The starting design was an antibody Fv modelled against a DUF1330 domain-containing protein from Actinomycetota, with both variable domains touching the target. Everything said here about structure and binding comes from computed predictions, not measurements. Residues are numbered sequentially along each chain.

Target sequence: MTAYVISDVVGLDPELIAQYRTLARASIQRYDGQYLTNVGNTIDHVEGDWQPANIVLLSFPSMKRAREWYTSQEYAPALVVRRTALRRSLIFVAGADES

Starting Fv: VH: EVQLQESGPSLVKPSQTLSLTCSVTGDSVSSGLWSWIRKFPGNKLEYMGYIRSSGSTDYHPSLKSRISITRDTSKNQYYLQLNSVTTEDTATYYCARFSGDYWGQGTSVTVSS VL: DIVLTQSPATLSVTPGDSVSLSCRASQSIIIALHWYQQKSHESPRLLIKYATTLESGIPSRFSGSGSGTDFTLSINSVETEDFGMYFCQQDLSDPLTFGGGTKLEIK

Backbone model:
């Protein structure tokens, strides 16, 4: 069952964000993740109070694989940089898809 | 070679403001992260906060109401200001580049009457 | 806050002995654990980053192991220059925290 990782991001430092993105991308690829949307893509605020400026959406082959990525040694250096580079809300969502 | 050097007073009275300077050579304070750490009597280390290349800061929650970290990129220096000090602020203060690969030699500050 | 507990508080050894210093985290920090040495009247010196990676210029008798919550700094054949304080530090989660230290002293 495909898993989705959704992140609402506020950047704190462009230099640190660039470092984070490089480290994060490598770790995501290592765990078979894919970017479905990223910072800078169009967001239409259709209704409701939630007004995100930046959304990152990833897919992973499963919730298990997404959790393995998040707690992995490969992602850990990215998490260290992320702590200083940006603030985010991050959730993992199980997909409804049946391959 | 990156070098950091702390300077400032060694004695500060309670309720006053502690002001320290970190002078940096071999790197620019306008890039990266620049931090202040202190070591209390009894060997307890506390990470106080840092300043980013963007100029924004993060502080230890227990210090947030009375700490300020600033910089002067033209002098290649960054600063610690700690307001309303008490004897519990007696410590050795270090400036350091984030991830801890370069530290200053430390400056001992005593807070007493 | 993530608490780092170092044990033992003091190790008394003879030069040539091999030793292990423990650091335990109150919750998983994956590999975001770094080791520092501080000799008397000196600033801290980074020895090991990310649990196992030896910093440039650090003698190979130092090594690190562990992940998650349990970490070890090992010194193979302690030399007289190795006596002093050893601290672990985590930077996965705010606030950044240090362990209480282990004093390595001559027996």
């Amino acid at each position: 069952m495909t898993a989705y990782v959704i992140s609402d991001v506020v950047g704190l430092d462009p230099e640190l964000i660039a470092q984070y993105r490089t480290l994060a991308r490598a770790s995501i690829q290592r765990y078979d993740g894919q970017y479905l949307t990223n910072v800078g893509n169009t967001i239409d605020h259709v209704e409701g109070d939630w007004q995100p400026a930046n959304i990152v959406l990833l897919s992973f082959p499963s919730m298990k694989r997404a959790r393995e990525w998040y707690t992995s040694q490969e992602y850990a250096p990215a998490l260290v940089v992320r702590r200083t580079a940006l603030r985010r809300s991050l959730i993992f969502v199980a997909g409804a898809d049946e391959s | 070679e990156v070098q950091l050097q702390e300077s400032g007073p060694s004695l500060v009275k309670p309720s006053q403001t502690l002001s320290l300077t970190c002078s940096v050579t071999g790197d620019s304070v306008s890039s990266g992260l620049w931090s202040w750490i202190r070591k209390f009597p009894g060997n307890k280390l506390e990470y106080m906060g840092y300043i980013r290349s963007s100029g924004s800061t993060d502080y230890h929650p227990s210090l947030k109401s009375r700490i300020s970290i600033t910089r002067d990129t033209s002098k290649n220096q960054y600063y610690l200001q700690l307001n309303s000090v008490t004897t519990e602020d007696t410590a050795t203060y270090y400036c350091a580049r984030f991830s801890g690969d370069y530290w200053g030699q430390g400056t001992s500050v005593t807070v007493s009457s | 806050d993530i608490v780092l507990t170092q044990s033992p508080a003091t190790l008394s050894v003879t030069p040539g002995d091999s030793v292990s210093l423990s650091c335990r985290a109150s919750q998983s920090i994956i590999i975001a654990l770094h080791w520092y040495q501080q000799k008397s009247h000196e600033s801290p010196r980074l020895l090991i980053k990310y649990a196992t990676t030896l910093e440039s210029g650090i003698p190979s008798r130092f090594s690190g192991s562990g992940s998650g919550t349990d970490f070890t700094l090992s010194i193979n054949s302690v030399e007289t220059e190795d006596f002093g304080m050893y601290f672990c530090q985590q930077d996965l989660s705010d606030p950044l925290t240090f362990g209480g230290g282990t004093k390595l002293e001559i027996k």

CDR-H1 and CDR-H2 of VH met target L12, D13, E15, L16 and T84, and VH D58 formed a salt bridge with target R87. VL lay along the target's largely helical stretch from T71 to R83, where VL D94 made another salt bridge. Each variant was compared with the best design up to that point, called the parent sequence.

The first variant combined VH F98E with VL A32L. The phenylalanine had only grazed target R83, and the alanine target V80. Predicted binding was greatly reduced. No reliable pose emerged, so there were no contacts to explain why.

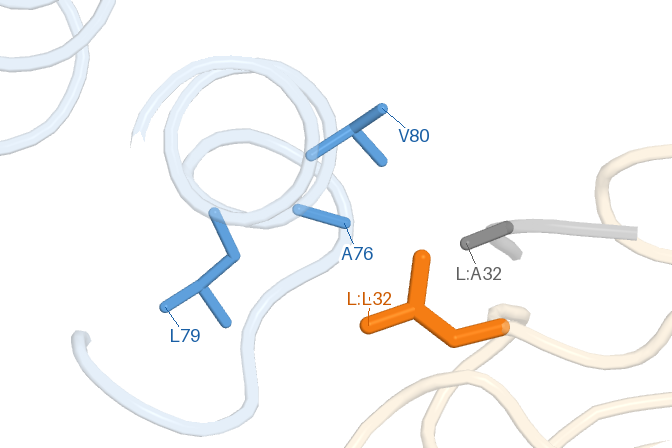
VL A32L is shown by target A76, L79 and V80, with the old side chain gray, the new one orange and the target's residues blue. Throughout, dashed lines are the polar contacts of just the one model drawn; the text goes by what most predictions agree on, which may be fewer bonds.

In VL A32L/T52N, the same alanine was replaced along with a threonine that had no stable target contact. Predicted binding was essentially unchanged, and the parent sequence stayed. The leucine reached target A76, L79 and V80, and the asparagine hydrogen-bonded to target Q73. Losses elsewhere, including VH contacts with target L12, may have offset these gains.

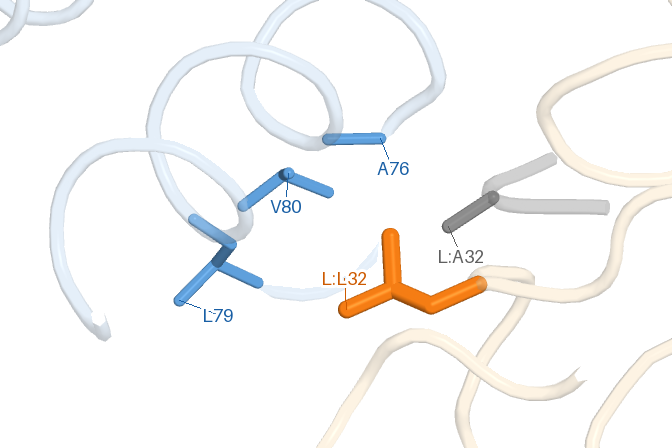
VL A32L is drawn with target A76, L79 and V80.

VH Y50G/D58N changed the tyrosine resting against target T84 and the aspartate paired with target R87. This variant was predicted to bind much worse, and it could not be placed with confidence. Losing the aromatic ring, the negative charge or both could have undermined this edge of the interface.

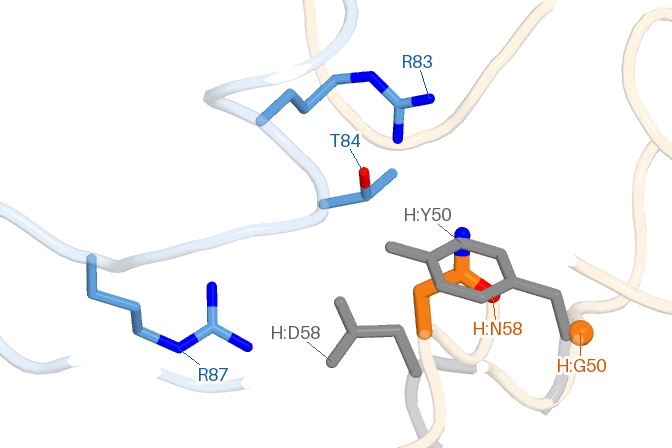
VH Y50G/D58N is laid onto the parent's pose, near target R83, T84 and R87.

VL T52N/L96V paired the noncontacting threonine with a leucine that lay against target R83. Predicted binding improved, and this became the parent sequence. The asparagine made no lasting contact and the valine only brushed R83, while VL Y50 gained contact with target V80. A small resettling of VL may have helped, but neither mutation could be credited alone.

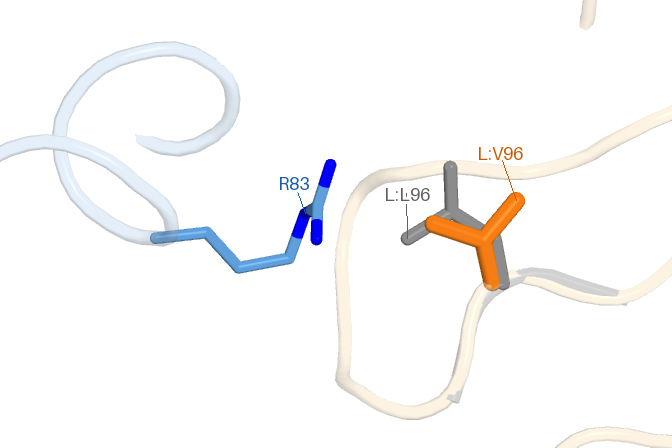
VL L96V appears beside target R83.

Next came VH S99H with VL A32L, replacing a serine with no steady partner and the alanine at the edge of target V80. The pair was predicted to bind worse and was dropped. The histidine found no partner either. The leucine again met target A76, L79 and V80, but VL I30 lost Q73 and A76 and VL L92 lost L79, so it may partly have displaced existing packing.

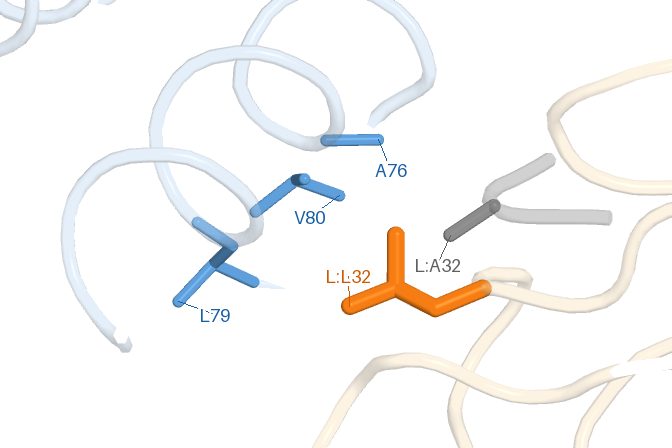
Target A76, L79 and V80 are shown around VL A32L.

VH G32S and VL I30V altered a glycine whose backbone hydrogen-bonded to target E15 and an isoleucine touching target T71, Q73 and A76. Predicted binding fell sharply. The Fv took a different pose, with the serine making no steady contact and the valine against target Q19, T22 and L23. Glycine allows backbone shapes that other residues resist, which may have mattered here.

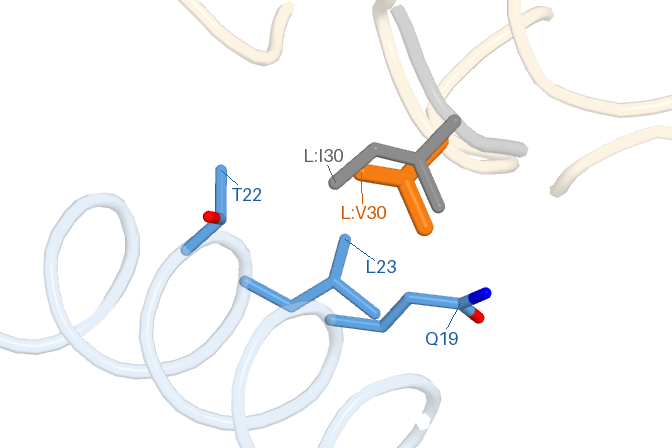
VL I30V is shown by target Q19, T22 and L23, with the parent superposed on the variant's pose.

VH G32P/D58Y changed that glycine together with the aspartate bridging to target R87. The result was much worse predicted binding. The proline touched target L16, the tyrosine had no stable partner, and VH S31 lost its hydrogen bond to target E15. Proline has no backbone NH and tyrosine no charge, so both were probably poor substitutes for these polar links.

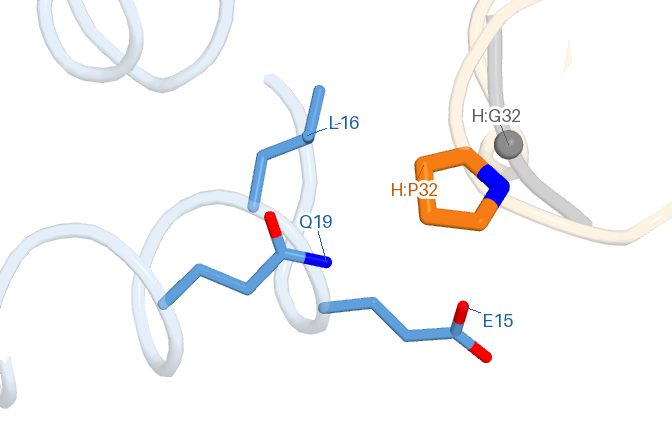
VH G32P is drawn with target E15, L16 and Q19.

In VH D58Q/F98Q, glutamines replaced the R87 partner and a phenylalanine that now had no steady target contact. This variant was predicted to bind far worse. It adopted another pose, in which VH Q58 had no lasting contact and VH Q98 skimmed target R30 and E74. Loss of the salt bridge was a plausible contributor, since an amide can hydrogen-bond to arginine but cannot balance its charge.

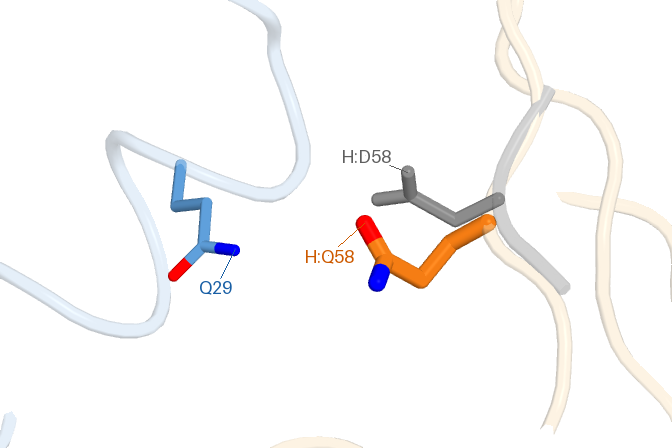
VH D58Q is shown near target Q29, with the parent superposed on the variant's pose.

VL T53Q/D94N replaced a threonine without stable contacts and the aspartate that lay against target R83 and paired with its charge. Predicted binding was reduced. The Fv sat differently, the glutamine still unengaged and the asparagine just reaching target Q29 and R30. Asparagine is nearly the same shape as aspartate, which suggested that the charge had helped hold the original pose.

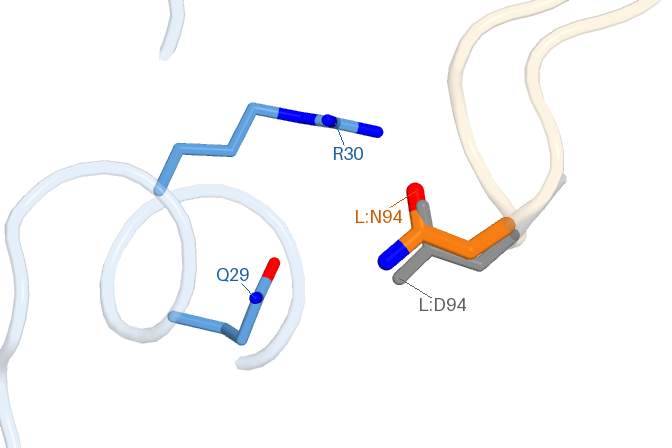
VL D94N is shown by target Q29 and R30, with the parent superposed on the variant's pose.

VH S54K was tried with VL I30Q. The serine had hydrogen-bonded to the backbone of target L12 and to D13, and the isoleucine had touched target T71, Q73 and A76. Predicted binding dropped steeply, and no dependable pose was found. Lysine might have been too long for this close fit despite the nearby acid, or glutamine too polar for the isoleucine's place.

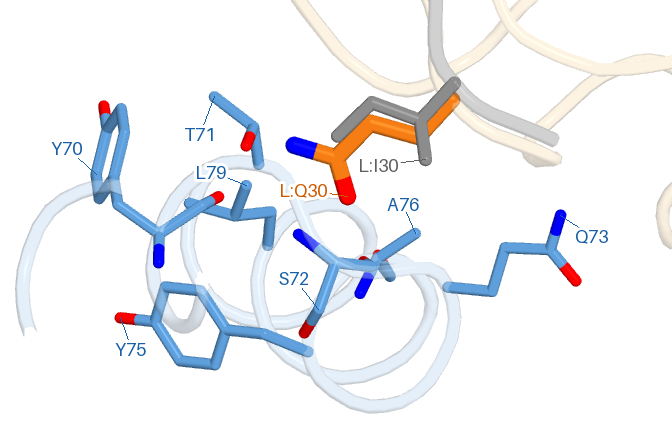
VL I30Q is laid onto the parent's pose, among target Y70, T71, S72, Q73, Y75, A76 and L79.

VH L33V/F98E changed a leucine lying against target L16 and T84, along with the unengaged phenylalanine. The variant was predicted to bind better and became the parent sequence. The valine kept both contacts, and the glutamate made no steady one. VH R52 gained packing against target T84, VH S53 a hydrogen bond to target E15, and VH S99 one to target R83, although VL I30 lost target Q73. The smaller valine may have let VH sit closer, or the glutamate may have suited the basic surface nearby. Evidently F98E, also present in the first variant, was not harmful in every setting.

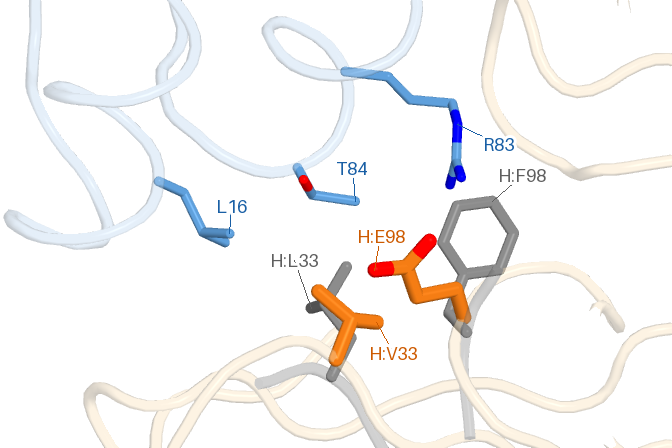
VH L33V/F98E is drawn with target L16, R83 and T84.

Tyrosines were introduced by VH G32Y and VL D91Y. The glycine had bonded to target E15, while the aspartate touched target V80 and hydrogen-bonded through the backbone with R83. Predicted binding was far worse. The pose shifted, leaving VH Y32 grazing target Y31, R65 and E68 and VL Y91 against target P77, and VH S99 lost its bond to R83. The rings were probably too bulky for the original fit.

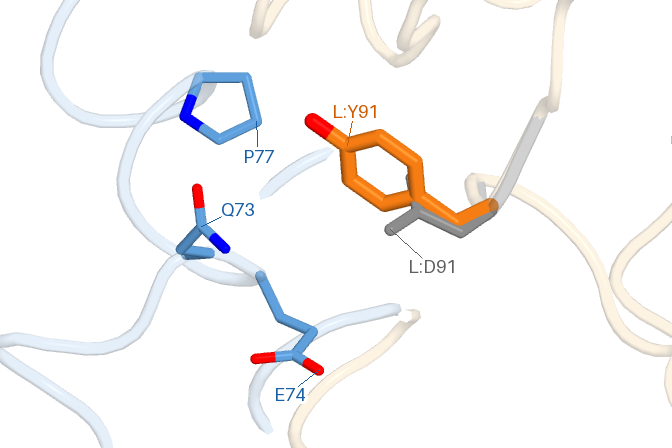
VL D91Y is shown by target Q73, E74 and P77, with the parent superposed on the variant's pose.

VH R52N/E98N replaced the noncontacting glutamate and an arginine that spanned target L12, D13, L16 and T84, hydrogen-bonding to the T84 backbone. That arginine also sat near the like charge of target R87. The variant was predicted to bind much worse and gave no trustworthy pose. Asparagine was probably too short to reproduce the arginine's contacts, though losing the glutamate could also have contributed.

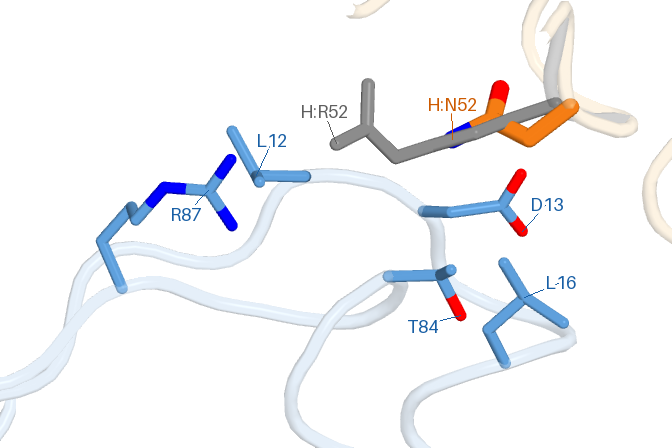
VH R52N is laid onto the parent's pose, near target L12, D13, L16, T84 and R87.

VL A32L/Y50L changed the alanine bordering target V80 and the tyrosine against target P77 and V80. Predicted binding improved, and both mutations were carried forward. VL L32 met target A76, L79 and V80, and VL L50 met A76 and P77. VL I30 traded target A76 for Y70, VL L92 traded L79 for a backbone hydrogen bond with R82, and VH S54 lost its bond to target L12. No earlier variant containing A32L had helped, so the smaller residue at VL 50 may have made room for it, although the parent sequence had also changed.

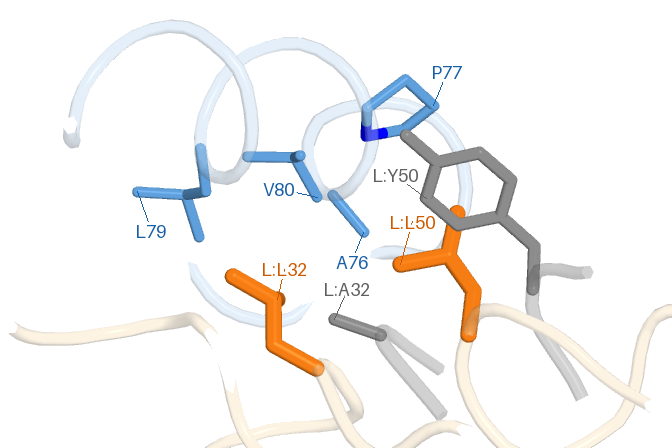
VL A32L/Y50L is drawn with target A76, P77, L79 and V80.

VH S54G with VL L32F changed the serine that touched and hydrogen-bonded to target D13, and the leucine against target A76, L79 and V80. Predicted binding was greatly reduced. The glycine retained only the backbone bond, and the phenylalanine kept L79 and V80 but not A76. VL I31 lost target Q73 and A76, and VH G32 its bond to target E15. The rigid ring may have pushed VL outward while the missing hydroxyl loosened VH.

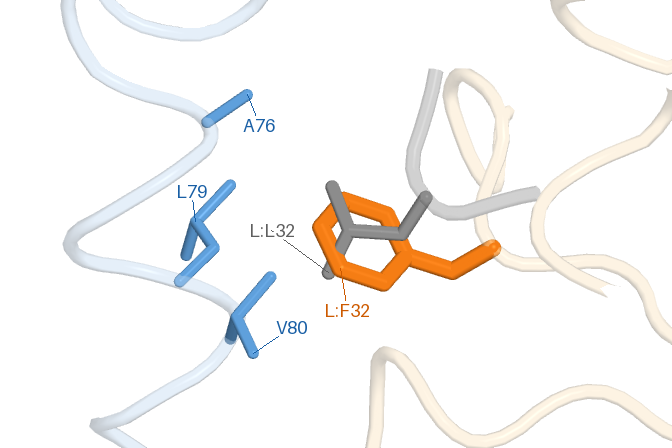
VL L32F is shown with target A76, L79 and V80.

The best design overall carried VH L33V/F98E and VL A32L/Y50L/T52N/L96V. It was predicted to bind far better than the starting Fv, with a confidently modelled interface.

Final Fv: VH: EVQLQESGPSLVKPSQTLSLTCSVTGDSVSSGVWSWIRKFPGNKLEYMGYIRSSGSTDYHPSLKSRISITRDTSKNQYYLQLNSVTTEDTATYYCARESGDYWGQGTSVTVSS VL: DIVLTQSPATLSVTPGDSVSLSCRASQSIIILLHWYQQKSHESPRLLIKLANTLESGIPSRFSGSGSGTDFTLSINSVETEDFGMYFCQQDLSDPVTFGGGTKLEIK

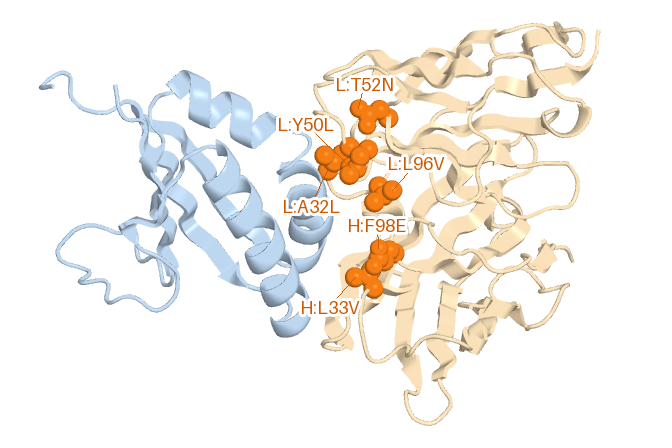
The whole final complex is shown with the target pale blue, the Fv pale orange and the side chains that differ from the start as orange spheres.

Because mutations always came in pairs, the preferences at single positions remained inferences. At the target's N-terminal patch, the predictions favored small residues at VH S31, G32, S53 and S54 to hydrogen-bond with D13 and E15. They also favored a compact hydrophobic residue at VH 33 against target L16 and T84, with the long VH R52 and aromatic VH Y50 beside it. Target R83 and R87 were best met by acids at VH 58 and VL 94, supported by VL D91 and VH S99. The helical face at target A76, P77, L79 and V80 suited leucines at VL 32 and 50 together, flanked by VL I30 and I31. The predictions argued against replacing VH G32, R52 or S54 or VL I30, neutralizing either salt bridge, or putting aromatic rings at VL 32 or 91.